Side-chain changes in a minibinder against a Crenobacter chalcone isomerase domain-containing protein

The target was a chalcone isomerase domain-containing protein from Crenobacter.

Target sequence: MSAKFNSLVLSACLALMAGLAHALPPALAQTPALEVLGKGTMRWFGLKLYDAALFTPAGAPWQAGAPYALELRYARAFEGEALARSSGDEIARQGVPQAEIERYVELLRGVFPDVAAGDVIVGARRADGGASFWHNGRPVGRIDDPVFARRFFGIWLAPTTREPALRRALTKEGR

Starting binder sequence: QRLSRREKERLLQEFLEKVRRMMREIARLSRGGGSSEETRRRIRLMMNEIKSDYYIIMQVVFRD

Folding the sequences together gives this model.
Amino acid sequence: MSAKFNSLVLSACLALMAGLAHALPPALAQTPALEVLGKGTMRWFGLKLYDAALFTPAGAPWQAGAPYALELRYARAFEGEALARSSGDEIARQGVPQAEIERYVELLRGVFPDVAAGDVIVGARRADGGASFWHNGRPVGRIDDPVFARRFFGIWLAPTTREPALRRALTKEGR
Amino acid sequence: QRLSRREKERLLQEFLEKVRRMMREIARLSRGGGSSEETRRRIRLMMNEIKSDYYIIMQVVFRD
Repeated sequence: MSAKFNSLVLSACLALMAGLAHALPPALAQTPALEVLGKGTMRWFGLKLYDAALFTPAGAPWQAGAPYALELRYARAFEGEALARSSGDEIARQGVPQAEIERYVELLRGVFPDVAAGDVIVGARRADGGASFWHNGRPVGRIDDPVFARRFFGIWLAPTTREPALRRALTKEGR
Repeated sequence: QRLSRREKERLLQEFLEKVRRMMREIARLSRGGGSSEETRRRIRLMMNEIKSDYYIIMQVVFRD
């Protein structure tokens, strides 16, 4: 094996590494651009479930009323049904009435696909206050209710989150 | 990546121990004033946490 072979393998590895960089769907391109603010890992009894990245306008401090995006890169497969139901139970921590939780679960069933290990879900709060979702760069749904959007992203970003260390890593608060 | 049988067993034991701890806390709250709206809300939140973990354990340990 010559130096040419080693150079080609190295180049392919670098291209693969560059292709794994966090990137938002092109439909989120706007001014100012959403840029990464913080990153973290979701662990559950020590098991990695996904890596997360929070994008904000120009990478500025997170504001609940501004546009932003949350990228989840799954380390394990999950059925969309399980993601929707788990999300509803996490939203309940914010003091949301049960009837609204059931409605939110139904909305999320319409959005969440089954995911495989390595799959990427992007959820974005739009400027109009609603939420849009992508799976591996493909749009999978919109939910226009701004109260839903605030409560959904509150799973990771509200003080009521079960994962305060992840919240700090995403928002860069309390460095 | 597939988890080993040992890892699945550990996760199941972690989950079951959490359920056991939460059931003890629910019993304690029920004796101390379990009819109040705030106590019922706290119990509901603990049950929702167990349900959320249940959906995860089913996907991680029992999905083929």

All structures and binding effects were computed, not measured.

Carrying F15Y, the first candidate formed a predicted interaction that matched that of the starting design, which remained the baseline. Phenylalanine and tyrosine at this site in the binder's first helix both only grazed target F45, so the added hydroxyl apparently had little to engage.

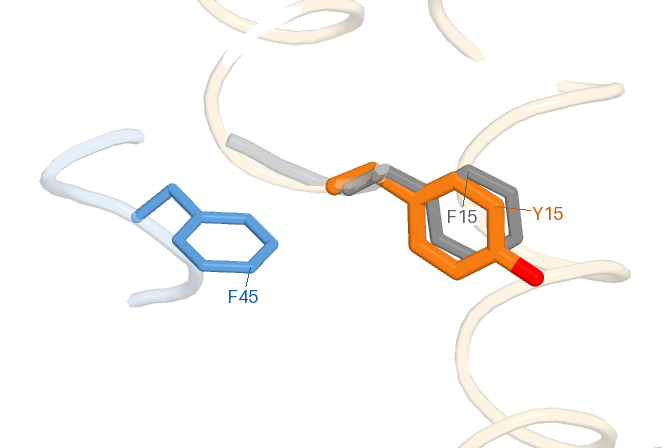
F15Y beside target F45, with the old side chain gray, the new one orange and target residues blue. These views use one predicted model apiece and draw its polar contacts as dashes; the discussion ignores those that don't recur across predictions.

In terms of predicted binding, Q1D left the binder on par with the baseline and was not kept. The N-terminal residue hydrogen-bonded to target R76 through its backbone, which aspartate did as readily as glutamine.

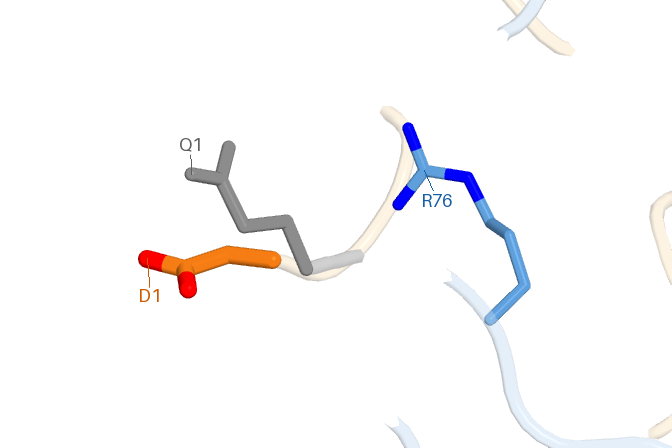
Q1D beside target R76.

Changed by K18R, the binder was expected to bind about as strongly as before. Arginine, like lysine, lay against target F45 and held a positive charge near target R162. Binder E49 lost its salt bridge to R162 without evident cost, and the baseline stood.

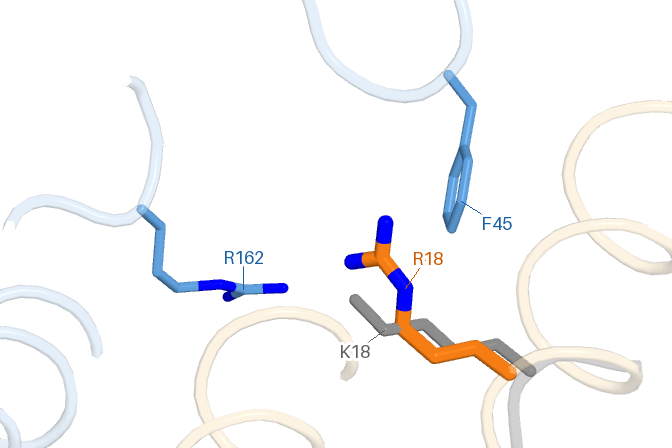
K18R with target F45 and R162.

The computed effect of R10H, L11Y and I57F together was neutral, and they were set aside. Histidine lost the arginine's hydrogen bond to the backbone of target F45, while Y11 added F45 to the leucine's target partners, W44 and L47. F57, in the second helix, still rested on W44. Gains and losses may have cancelled.

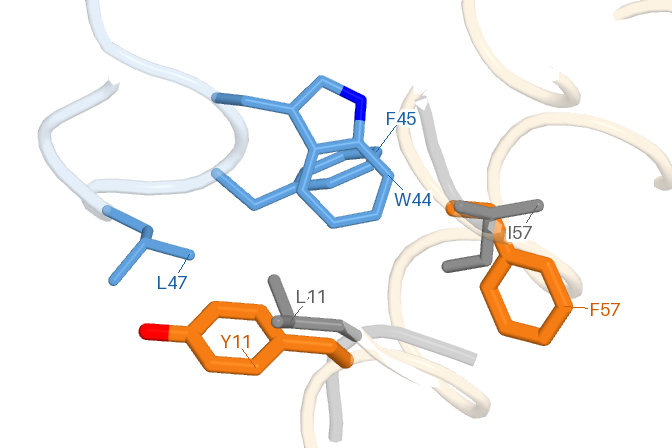
L11Y and I57F with target W44, F45 and L47.

In the model, E49M, I56W and R63D appeared to leave the binder far worse at binding, and the candidate was dropped. It could not be placed reliably on the target. Binder E49 had formed salt bridges with target R93 and R162, I56 had nestled against target W44 and L49, and R63 had made only glancing contact. Lost charge pairing or crowding by tryptophan could have been responsible, but neither was tested alone.

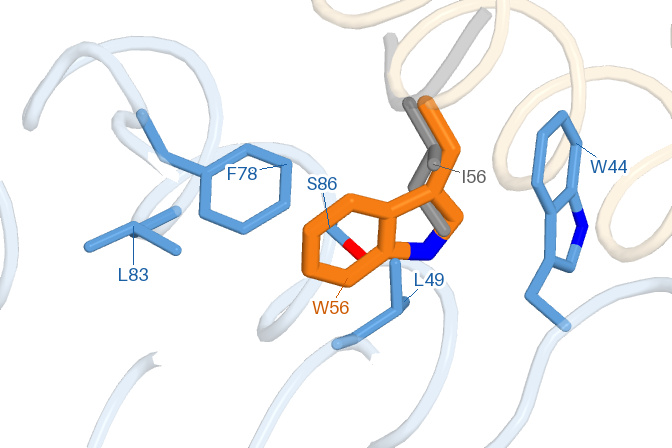
I56W with target W44, L49, F78, L83 and S86.

In the R10M variant, predicted recognition of the target was poorer than in the baseline, so arginine stayed. Methionine could not donate the hydrogen bond to the backbone of target F45 and found no lasting contact. That loss probably mattered, although the R10H candidate had absorbed it, perhaps through its accompanying changes.

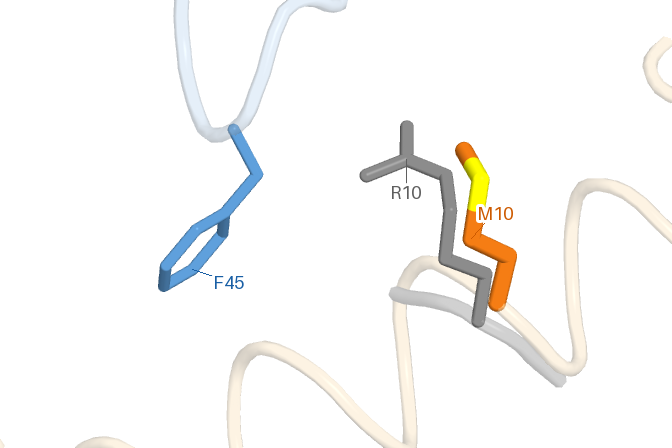
R10M near target F45.

Carrying S52I, the binder formed a predicted interaction far stronger than that of the baseline. Serine, in the second helix, had hydrogen-bonded to target S86 and E90; isoleucine instead lay against target D89, E90 and R162. Binder N48 also gained hydrogen bonds to target R93 and the backbone of D89. Charged side chains have nonpolar stems, and covering these, with a better-seated N48, plausibly outweighed the serine's bonds. This candidate became the baseline.

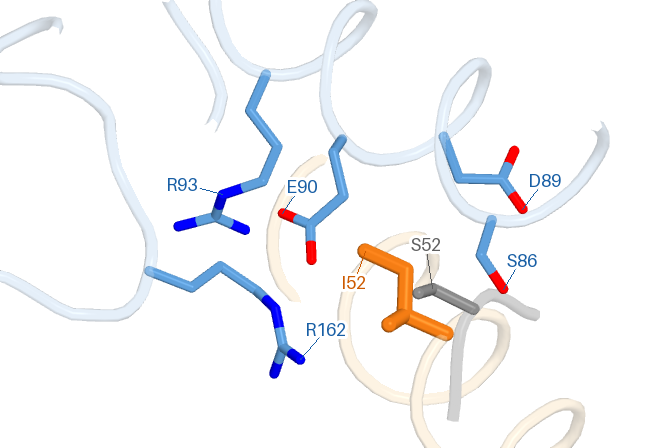
S52I among target S86, D89, E90, R93 and R162.

For modelled binding, I57F alone put the binder level with the new baseline and was not adopted. Both side chains leaned on target W44. Binder D64 gained a salt bridge to target R76, while binder D53 lost one to target R162, along with its packing against W44.

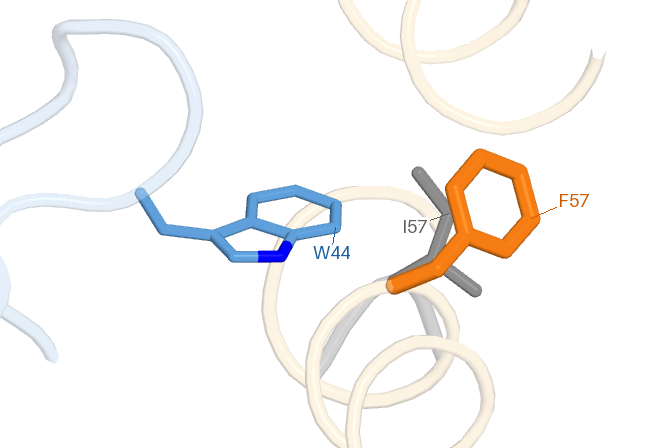
I57F beside target W44.

With D53F, Y55S and V60D, the binder was expected to bind far less strongly, and the changes were discarded. No dependable bound arrangement emerged. D53 had hydrogen-bonded to target W44 and paired with R162, Y55 had covered target R85, and V60 had touched target L47 and F78. A carboxylate in that last, hydrophobic setting was probably costly, though any of the changes could have contributed.

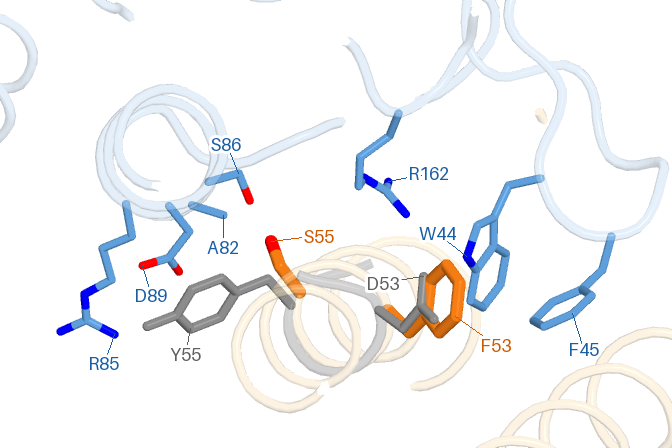
D53F and Y55S, laid onto the earlier design's pose, with target W44, F45, R85 and R162 among the residues drawn.

The predicted effect of L3V, F15W and I56H was detrimental, and the baseline stood. V3 kept the leucine's contacts with target L47 and R76, W15 met target F45 more fully, and H56 still touched target W44 and L49. The contacts did not clearly explain the decline, though polar histidine may have suited that nonpolar patch less well than isoleucine.

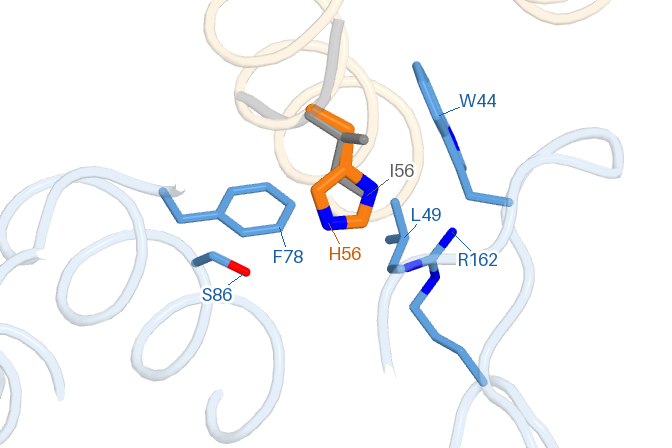
I56H with target W44, L49, F78, S86 and R162.

In the model, E14I, E49R and D53E left the binder far worse at binding and were rejected. I14 still touched target F45, but R49 put a positive charge beside target R93 and R162, where glutamate had made salt bridges. E53 lost the hydrogen bond to target W44 and the pairing with R162, and binder R10 lost its bond to F45. Charge repulsion was a likely contributor, though not an isolated one.

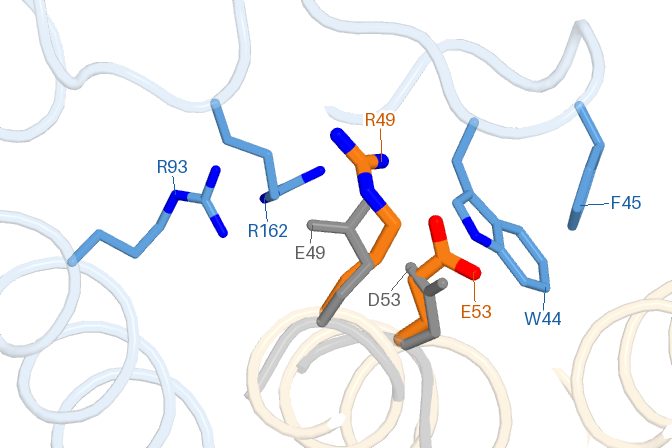
E49R and D53E with target W44, F45, R93 and R162.

In the Y54A variant, computed recognition was about equal to that of the baseline, which was retained. Neither residue made lasting contact with the target, suggesting that this second-helix ring was dispensable for binding.

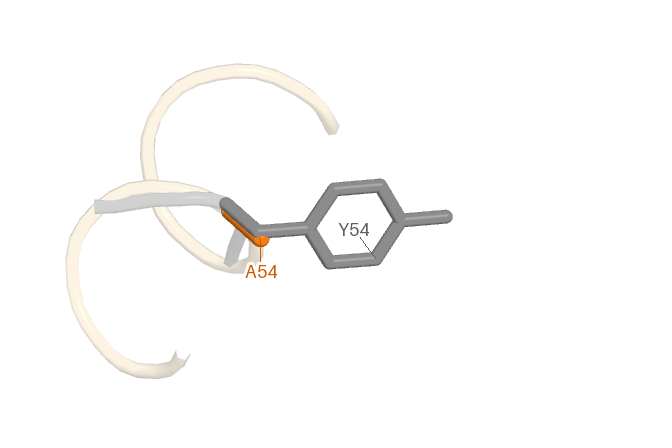
Y54A, with no target residue close enough to be drawn.

Carrying Q1S, the binder matched the baseline in predicted binding, and glutamine stayed. Serine preserved the backbone hydrogen bond to target R76 but gave up a contact that glutamine made with target A117 in this baseline. Binder D53 again lost its salt bridge without apparent penalty.

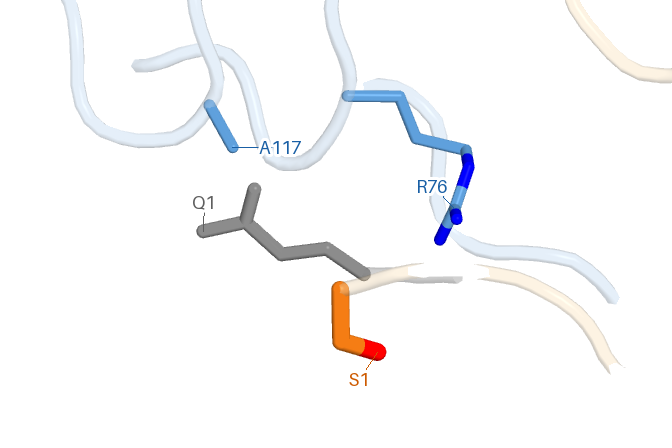
Q1S with target R76 and A117.

E14D, F15Y and K18E presumably made the binder inferior to the baseline in predicted binding, and were not kept. D14 and E18 still lay against target F45, and Y15 brushed it and W44. The like-charge pairing with target R162 disappeared, but no salt bridge replaced it, and binder N48 lost its hydrogen bond to target R93. Relieving an apparent repulsion was thus not enough in this combination.

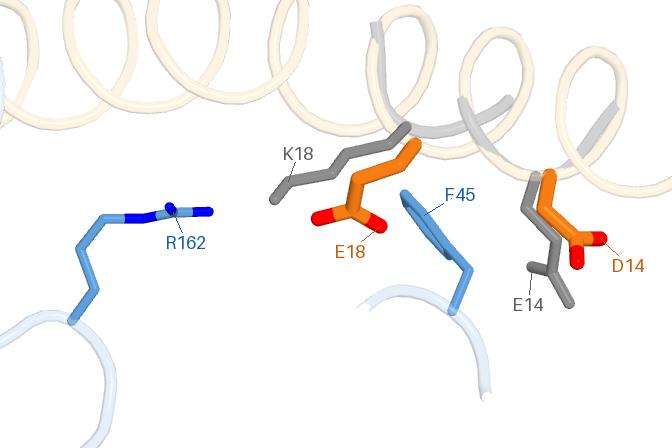
K18E and E14D with target F45 and R162.

Changed by L3Y, the binder was expected to bind far less strongly, so leucine stayed. In the N-terminal loop, leucine had touched both target L47 and R76, whereas tyrosine kept only L47. Binder Q59 and V60 made new contacts with R76, hinting that the larger ring had disturbed the local fit.

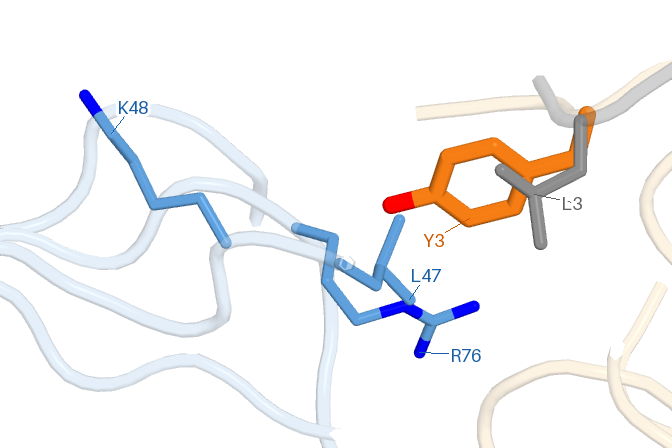
L3Y with target L47, K48 and R76.

The predicted effect of Y55I, I57L and V60T was favorable, and all were carried into a new baseline. Tyrosine had rested only on target R85, whereas I55 reached A82, R85 and S86 along the target helix. L57 stayed against target W44, and T60 kept target L47 but not F78. Binder D53 lost its salt bridge to R162. The broader fit of I55 was a plausible source of the gain, but it was not tested alone.

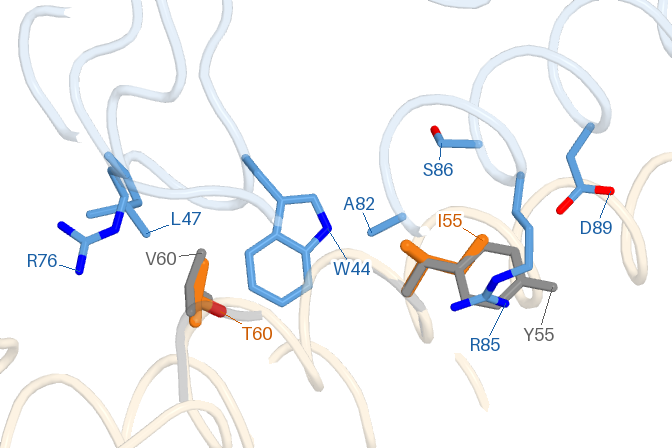
Y55I and V60T with target W44, L47, R76, A82, R85, S86 and D89.

In the model, E38A, R44Q and L57F left the binder no better or worse at binding, and none was adopted. Binder positions 38 and 44, in the second helix, had no stable target contact before or after, and F57 met target W44 as leucine had. Added contacts from binder L11, F15 and R41, against a lost one from L3, brought no net benefit.

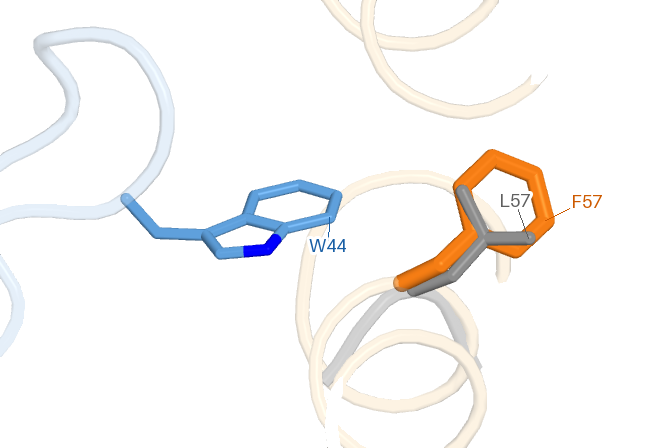
L57F beside target W44.

In the variant with E14L, F15Y and R40K, predicted recognition equalled that of the baseline, which was retained. L14 touched target F45 as glutamate had, Y15 only skimmed target W44 and F45, and binder position 40 remained out of contact. A more hydrophobic neighbor for F45 offered no evident advantage.

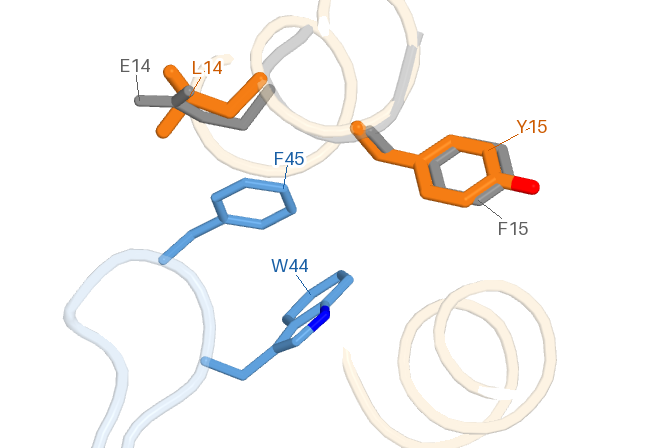
E14L and F15Y with target W44 and F45.

Carrying E14L, L57F and R63K, the binder formed a predicted interaction comparable to that of the baseline, and the changes were not kept. L14 and F57 preserved contact with target F45 and W44, respectively. In the C-terminal loop, lysine lost the hydrogen bond that arginine made to the backbone of target A77 in this baseline. New contacts, including a salt bridge from binder D64 to target R76, may have compensated.

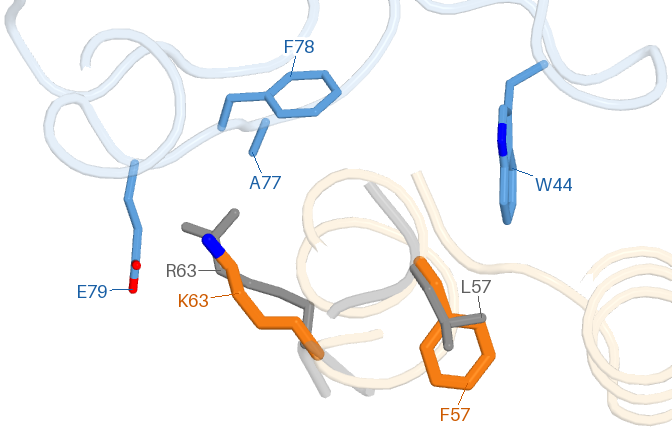
R63K and L57F with target W44, A77, F78 and E79.

The best design overall combined S52I, Y55I, I57L and V60T. It had a confidently modelled interface and was predicted to bind far better than the starting design.

Final binder sequence: QRLSRREKERLLQEFLEKVRRMMREIARLSRGGGSSEETRRRIRLMMNEIKIDYIILMQTVFRD

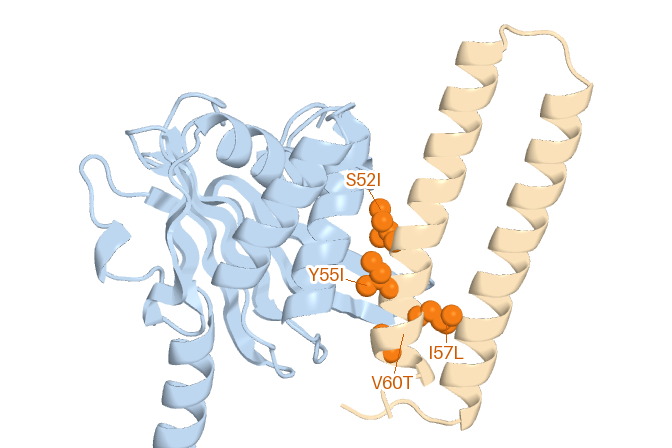
The final complex, with the target pale blue, the binder pale orange and the side chains that differ from the start as orange spheres.

The predictions favored branched, nonpolar side chains on the binder's second helix, even opposite polar target residues. Isoleucine at 52, against target D89, E90 and R162, gave the clearest gain. Isoleucine at 55, against target A82, R85 and S86, belonged to the other favorable set of changes. Around them, binder E49 paired with target R93 and R162, K51 paired with D89, and N48, D53 and Q59 supplied hydrogen bonds.

Target W44, F45, L47 and L49 formed a hydrophobic patch, served by binder L3, L11, I56 and L57. The predictions favored leucine over tyrosine at 3, and arginine over methionine at 10, where it bonded to the target backbone. Binder positions 1, 15, 54 and 57 tolerated the single substitutions tried. On the weaker evidence of combined changes, the predictions argued against removing or reversing the negative charge at 49, placing a bulky or polar ring at 56, replacing aspartate at 53, or introducing a carboxylate at 60.